# A minibinder against an Exiguobacterium DZANK-type domain-containing protein

A methionine stands out from a helix of the target, a DZANK-type domain-containing protein from Exiguobacterium. Flanked by tyrosines, glutamates and arginines, it offers a nonpolar foothold on a charged surface. A 67-residue minibinder lays its first helix across this site and a neighbouring loop, with support from its second helix.

Target sequence: MMDWKMIKSRFQEMTPKELHENAEQARREKGRLLYEIGERHYMKLRSEGRRDEIKDILAQEVLVFGALSRIEEMEVEAAQKQCKSCRTALEPGAKFCGKCGTAVPRETDQMKVECSTCHTPQRNDQQYCTCCGSEMGQHV

Starting binder: QLKKLTLKEARSKIRAEGQFLVQQAKDRIAFNKEQGLLNEDIKKQIIEQAKEYFREFAAEVEERVPQ

The predicted pose of the binder on its target:
Amino acid sequence: MMDWKMIKSRFQEMTPKELHENAEQARREKGRLLYEIGERHYMKLRSEGRRDEIKDILAQEVLVFGALSRIEEMEVEAAQKQCKSCRTALEPGAKFCGKCGTAVPRETDQMKVECSTCHTPQRNDQQYCTCCGSEMGQHV
Amino acid sequence: QLKKLTLKEARSKIRAEGQFLVQQAKDRIAFNKEQGLLNEDIKKQIIEQAKEYFREFAAEVEERVPQ
């Protein structure tokens, strides 16, 4: 626990610019600590199924999930155009690189189902959503 | 209050939470890096806190499995 006399002594010889810098650093550290507290509380509410109380955070989780999923799709698309191992241009529809034999990644959407709560696409073998944690309601 | 789970349901729930926690740790690391606050000690703390949470979560879920 900090003593005000000690704090005042620390700042006594500082310029106004240095004092503003110290205040700014303290604000950033406060932000770091608030994030930690908020995240812990969010995860507790999520695990307890209290999703209405965190719906705005869950909406952002869905955006993160969607953006990362699109990036993964783009990586597969790029890997279908150029071999990752030898960088040789690949013919459309190639299953293997004609130069080095490396397998070409393919998309498989047919194994995805929509989460009933947050609507993110999930593998059909998931009983619980990897985004919002809700039970999927259906299992194949 | 909490309903019992089959072993299969518990494993699925734990796996899904593990994937979520990896992403939460990445998000927090990215936030600290953007704020100019990230260092090796803070990064290790973030990862260890995620692991601790996961262990607690898994233990609670396993208690819901008969036996």
């Amino acid at each position: 626990m900090m003593d005000w006399k000690m704090i005042k002594s620390r700042f006594q010889e500082m310029t106004p610019k240095e004092l503003h810098e110290n205040a700014e650093q303290a604000r950033r550290e406060k932000g770091r600590l608030l994030y930690e507290i908020g995240e812990r509380h969010y995860m507790k509410l999520r695990s307890e199924g209290r999703r209405d109380e965190i719906k705005d955070i869950l909406a952002q989780e869905v955006l993160v999930f969607g953006a990362l999923s699109r990036i993964e799709e783009m990586e597969v698309e790029a890997a279908q155009k150029q071999c990752k191992s030898c960088r040789t241009a690949l013919e459309p529809g190639a299953k293997f690189c004609g130069k080095c034999g490396t397998a070409v990644p393919r998309e498989t959407d047919q194994m995805k189902v929509e989460c009933s709560t947050c609507h993110t696409p999930q593998r059909n073998d998931q009983q619980y959503c990897t985004c919002c944690g809700s039970e999927m309601g259906q299992h194949v | 209050q909490l309903k019992k789970l089959t072993l299969k349901e518990a494993r699925s729930k734990i796996r899904a939470e593990g994937q979520f926690l990896v992403q939460q740790a990445k998000d927090r690391i990215a936030f600290n890096k953007e704020q100019g606050l990230l260092n090796e000690d803070i990064k290790k703390q973030i990862i260890e806190q995620a692991k601790e949470y996961f262990r607690e979560f898994a233990a609670e879920v396993e208690e819901r499995v008969p036996q």

All structures and binding effects described here are computed, not measured. Each variant is made from, and compared with, the incumbent, the best design so far.

## Asn32→Phe

Asn32, on the binder's first helix, rests against target Arg32. The mutation is predicted to be roughly affinity-neutral and is not kept. The ring touches target Arg32 and Tyr35, and binder Gln19 meets target Thr130, but binder Gln49 loses its hydrogen bond to target Glu36. These changes may cancel.

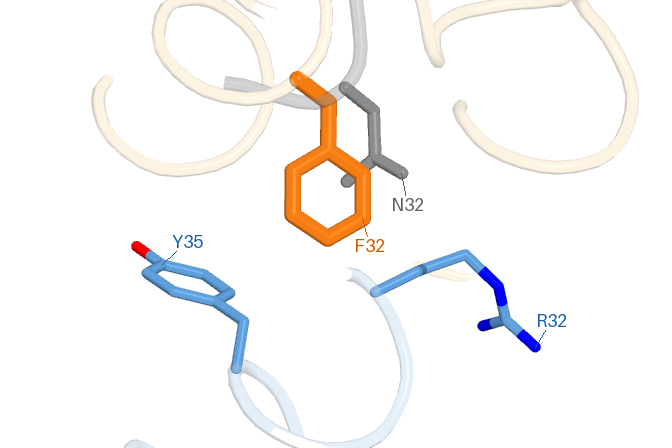
Asn32→Phe, with the old side chain in gray, the new one in orange, and target Arg32 and Tyr35 in blue. These views use one predicted model apiece and draw its polar contacts as dashes; only those that persist from model to model count as bonds in the text.

## Glu17→Tyr and Phe20→Trp

Midway along the first helix, binder Glu17 forms a salt bridge with target Arg46, while Phe20 lies against target Tyr42, Met43 and Arg46. With both mutations in place, predicted engagement is worse than the incumbent's. No reliable structure emerges; the lost charge pair or the bulkier ring could be responsible.

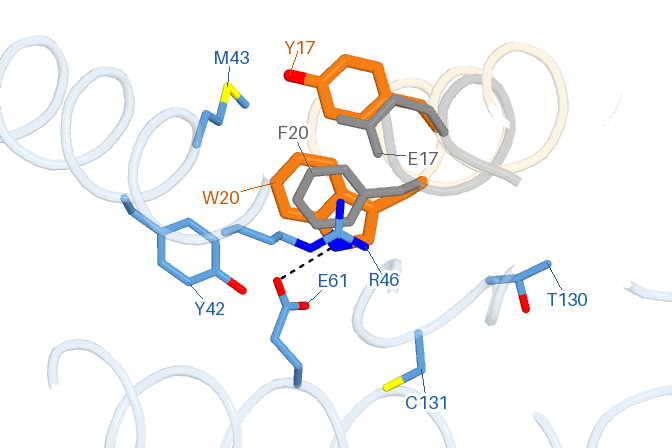
Glu17→Tyr and Phe20→Trp beside target Tyr42, Met43 and Arg46.

## Ile42→Leu

Ile42, on the binder's second helix, only grazes target Arg32. The variant is expected to roughly match the incumbent, which stays. The leucine's placement is uncertain, but exchanging similar side chains at the rim plausibly changes little.

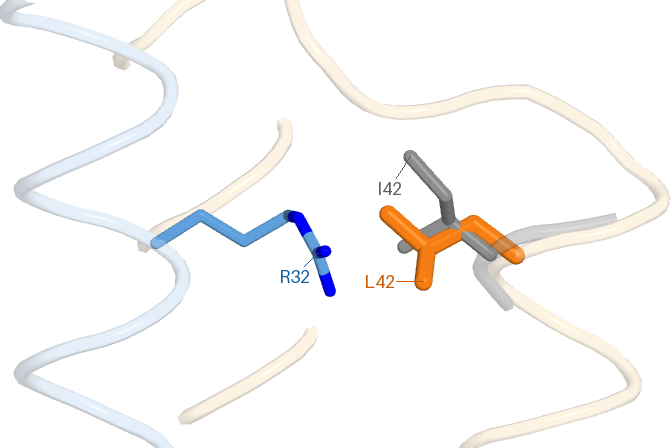
Ile42→Leu near target Arg32.

## Ala16→Thr

Ala16, on the binder's first helix, nestles against Tyr128 and Thr130 of the target loop. With threonine, the complex is predicted to form less readily. The new contacts are unresolved, though a branched side chain may crowd a space suited to a methyl group.

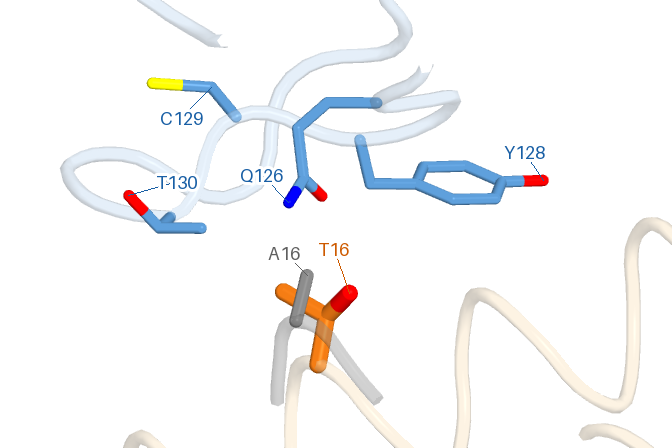
Ala16→Thr facing target Tyr128, Cys129 and Thr130.

## Tyr53→Leu

From the second helix, binder Tyr53 leans on target Met43 and hydrogen-bonds to its backbone. Leucine renders the binder less sticky in the prediction. Its position is unclear, but it has neither the hydroxyl nor the ring, and either loss could matter.

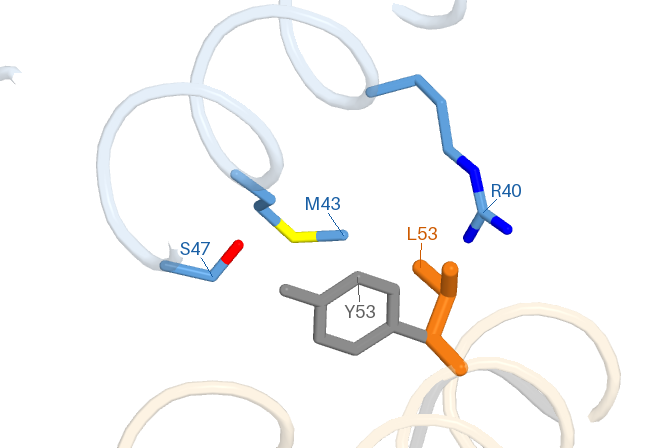
Tyr53→Leu overlaid on the incumbent's pose, with target Arg40, Met43 and Ser47.

## Ala59→Pro

Ala59, further along the binder's second helix, makes no lasting contact with the target. In this variant, computed binding is weaker than in the incumbent. No dependable model shows why, but proline lacks a backbone amide hydrogen and probably disturbs the helix.

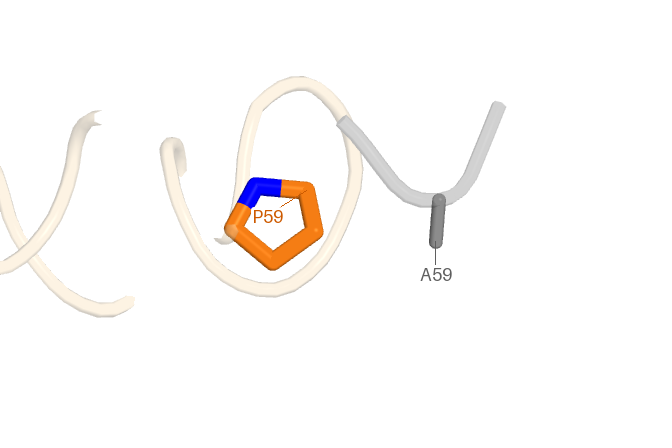
Ala59→Pro overlaid on the incumbent's pose, with no target residue close enough to draw.

## Arg28→Asn

Binder Arg28, on the first helix, lies against target Tyr35 and Glu36 and forms salt bridges with Glu36 and Glu39. The mutation is predicted to reduce affinity. Although the geometry is unsettled, a short, neutral asparagine presumably cannot replace those charge pairs.

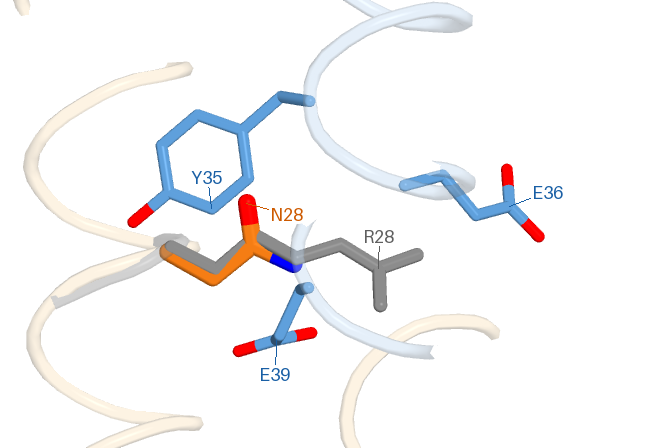
Arg28→Asn overlaid on the incumbent's pose, with target Tyr35, Glu36 and Glu39.

## Phe20→Leu

Binder Phe20, which contacts target Tyr42, Met43 and Arg46, now changes alone. With leucine in place, the target is expected to be engaged less well. The new contacts cannot be assigned, but hydrophobic character alone seems insufficient here.

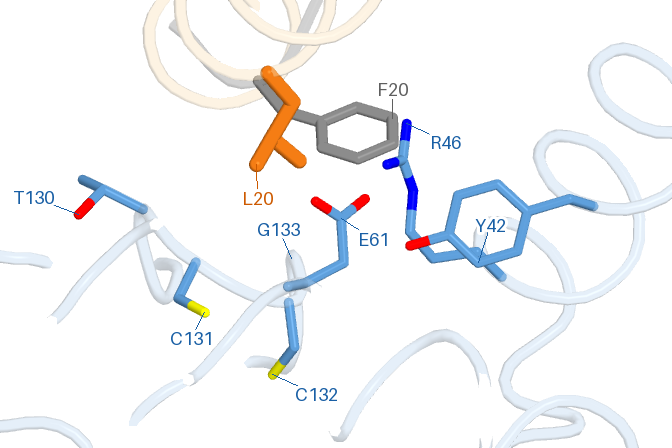
Phe20→Leu among target Tyr42, Arg46, Glu61 and Thr130.

## Phe20→Met and Gln24→Met

Binder Phe20 covers the patch around target Met43, and Gln24, one turn along, hydrogen-bonds to target Glu61. If both become methionine, the prediction is that the incumbent probably remains the better binder. Neither methionine is placed reliably, and any cost could come from losing the ring or the hydrogen bond.

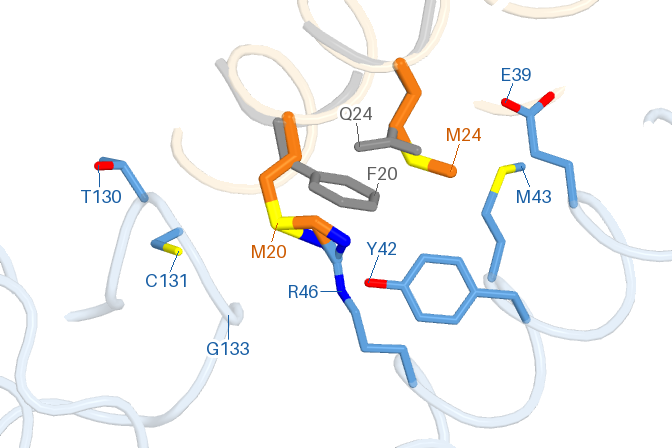
Phe20→Met and Gln24→Met near target Glu39, Tyr42, Met43 and Arg46.

## Lys13→Tyr

Lys13, on the binder's first helix, lies along target Tyr128. After this mutation, the complex is expected to form less readily. The arrangement is uncertain; a rigid ring may follow the target loop less well than a flexible lysine.

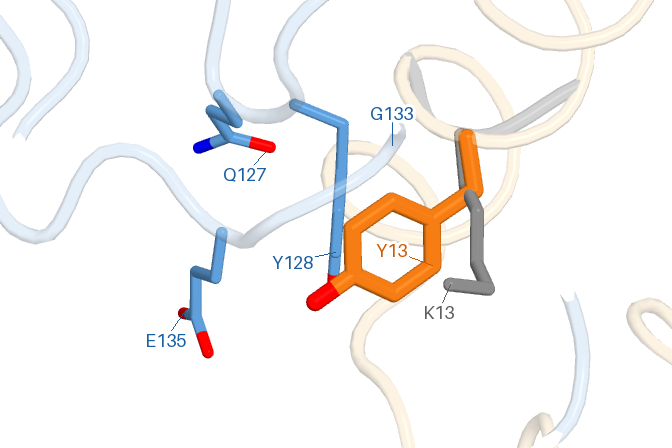
Lys13→Tyr overlaid on the incumbent's pose, with target Gln127, Tyr128 and Glu135.

## Phe20→Gln

A polar amide replaces the binder ring that rests on target Tyr42, Met43 and Arg46. Glutamine leaves the binder less sticky by computation, with no trustworthy structure. Together with the leucine result, this suggests that the site prefers the flat, nonpolar face of phenylalanine.

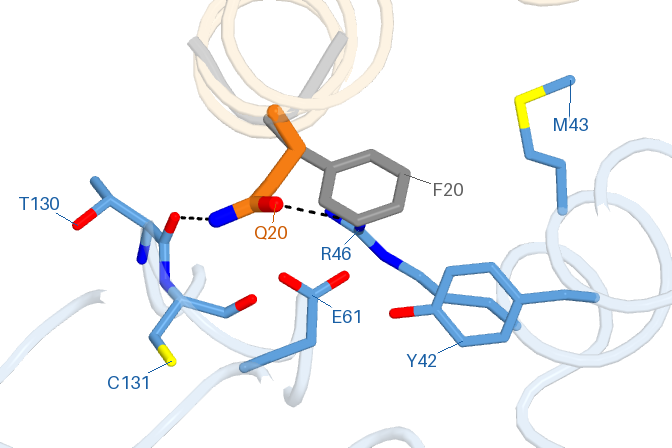
Phe20→Gln beside target Tyr42, Met43 and Arg46.

## Asn32→Arg

Binder Asn32, touching target Arg32, gives way to a longer, charged side chain. Predicted binding is weaker than in the incumbent. The contacts are undetermined, but repulsion between the two arginines is a reasonable explanation.

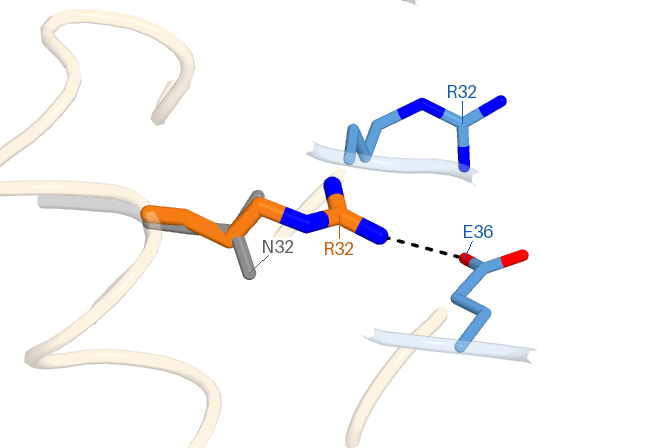
Binder Asn32→Arg near target Arg32 and Glu36.

## Glu56→Phe

Glu56, on the binder's second helix, has no consistent partner on the target. The change is computed to reduce affinity. The phenylalanine cannot be placed with confidence, and the contacts do not explain the result.

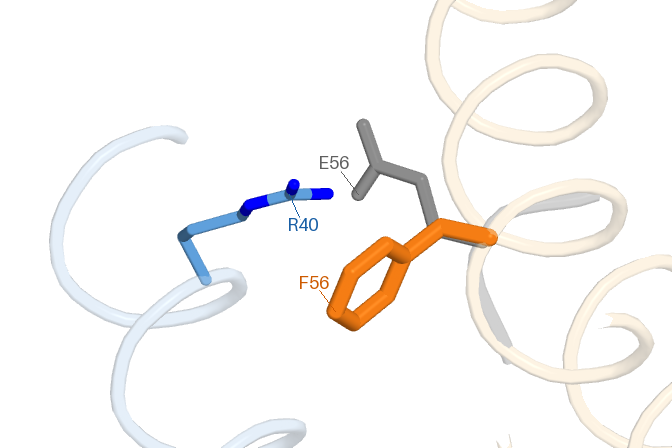
Glu56→Phe overlaid on the incumbent's pose, with target Arg40.

## Phe31→Met

Late in the first helix, binder Phe31 presses against target Tyr35. With methionine in place, predicted engagement improves, and this variant becomes the incumbent.

Met31 keeps the Tyr35 contact. Binder Phe20 now reaches target Glu61, binder Gln23 reaches target Leu68, and binder Asp27 no longer sits near the like-charged Glu61. Packing is lost between binder Arg28 and target Glu36, and between binder Asn32 and target Arg32. The benefit may come from a small resettling of the helix.

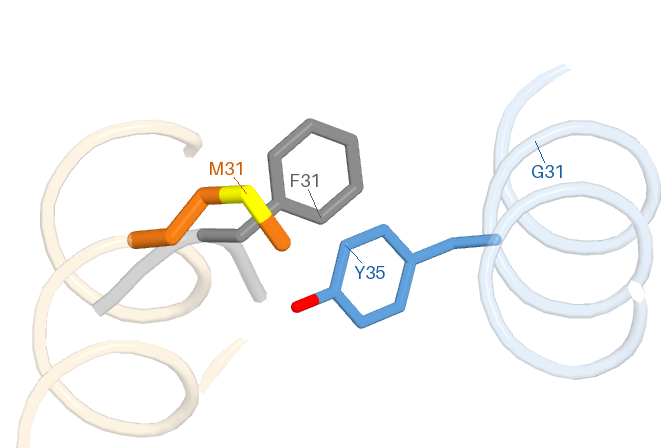
Phe31→Met beside target Gly31 and Tyr35.

## Leu37→Tyr

Leu37, in the loop between the binder's helices, touches target Arg28 and Arg32 in the starting design but has no stable contact in the incumbent. Against the tyrosine variant, the incumbent is predicted to be by far the better binder. No clear structure accounts for so large an effect, though the ring might disturb the loop.

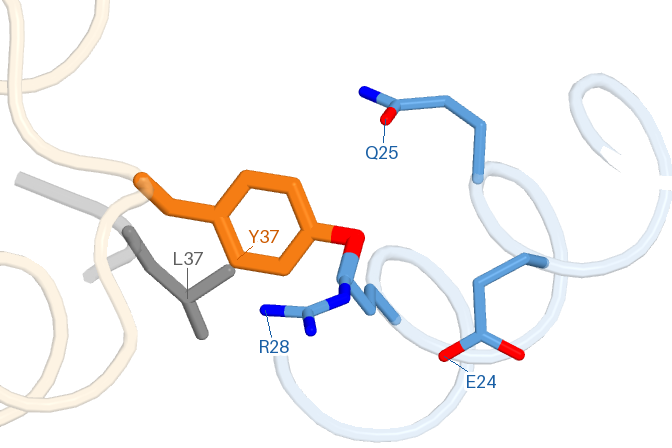
Leu37→Tyr near target Glu24, Gln25 and Arg28.

## Gln24→His

In the incumbent, binder Gln24 rests on target Met43. With histidine, the complex is predicted to form far more readily, and the mutation is carried forward alongside Met31.

His24 still touches Met43 and also lies against target Glu39, hydrogen-bonding to it. Binder Tyr53 shifts its hydrogen bond from the Met43 backbone to Glu39, and binder Ser12 shifts its own from the backbone of target Gln127 to the side chain. Binder Asp27 again approaches target Glu61. The imidazole likely suits this boundary by offering a flat face to the methionine and a polar edge to the carboxylate.

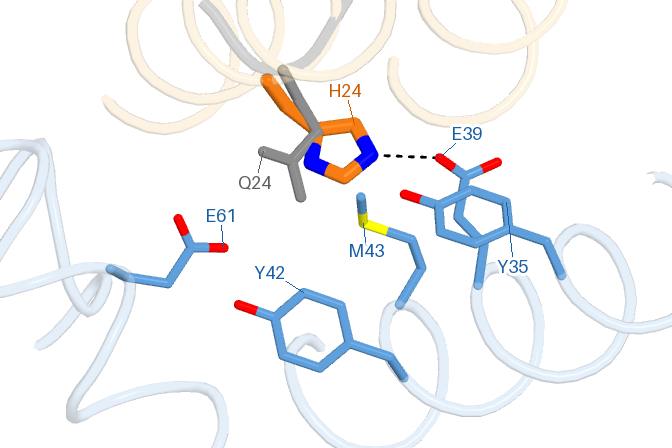
Gln24→His among target Glu39, Tyr42, Met43 and Glu61.

## Met31→Phe and Asn32→Tyr

Binder Met31 touches target Tyr35, while its neighbour Asn32 now lacks a steady partner. Together, the mutations render the binder stickier in the prediction, and both are kept.

The restored Phe31 contacts Tyr35, and Tyr32 lies against target Arg32 and Tyr35 while hydrogen-bonding to Glu36. Binder His24 and Tyr53 gain contacts with target Tyr42 and Ser47, respectively. Binder Leu21 leaves target Met43, and binder Gln49 and Tyr53 lose their hydrogen bonds to target Glu36 and Glu39. Tyrosine's hydroxyl may supply what phenylalanine at position 32 lacks, but neither mutation is tested alone in this background, so the credit belongs to the pair.

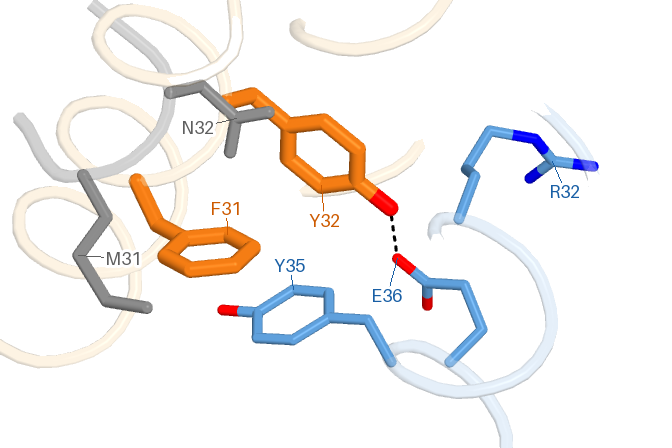
Met31→Phe and Asn32→Tyr beside target Arg32, Tyr35 and Glu36.

## What the target wants from a binder

The best design differs from the start by Gln24→His and Asn32→Tyr, and its predicted binding is far better.

Final binder: QLKKLTLKEARSKIRAEGQFLVQHAKDRIAFYKEQGLLNEDIKKQIIEQAKEYFREFAAEVEERVPQ

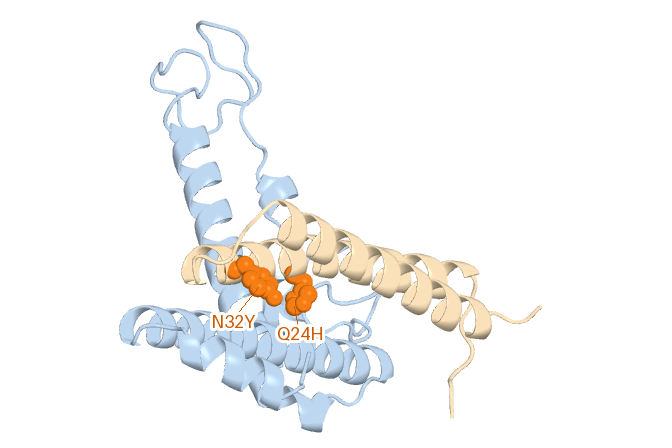
The final complex, with the target in pale blue, the binder in pale orange, and binder His24 and Tyr32 as orange spheres.

The predictions favor a cluster of rings around target Met43: phenylalanine at binder position 20, tyrosine at 53, and histidine at 24, which also hydrogen-bonds to target Glu39. Beside them, they favor arginine at 28 to pair with target Glu36 and Glu39. Binder Glu17 complements target Arg46, although it is never varied alone.

Toward target Tyr35, the preferred design combines a hydrophobic side chain at 31 with a hydrogen-bonding ring at 32; the choice between methionine and phenylalanine at 31 may depend on its neighbours. Against the target loop, the predictions favor a small alanine at binder position 16 and a flexible lysine at 13.

They disfavor trading the central rings for leucine, placing a positive charge opposite target Arg32, and putting proline at binder position 59. Aromatic bulk is no general remedy either, since it lowers predicted binding at 13, 56 and especially 37. In this series, the new rings that are retained both pack against the target and hydrogen-bond to one of its glutamates.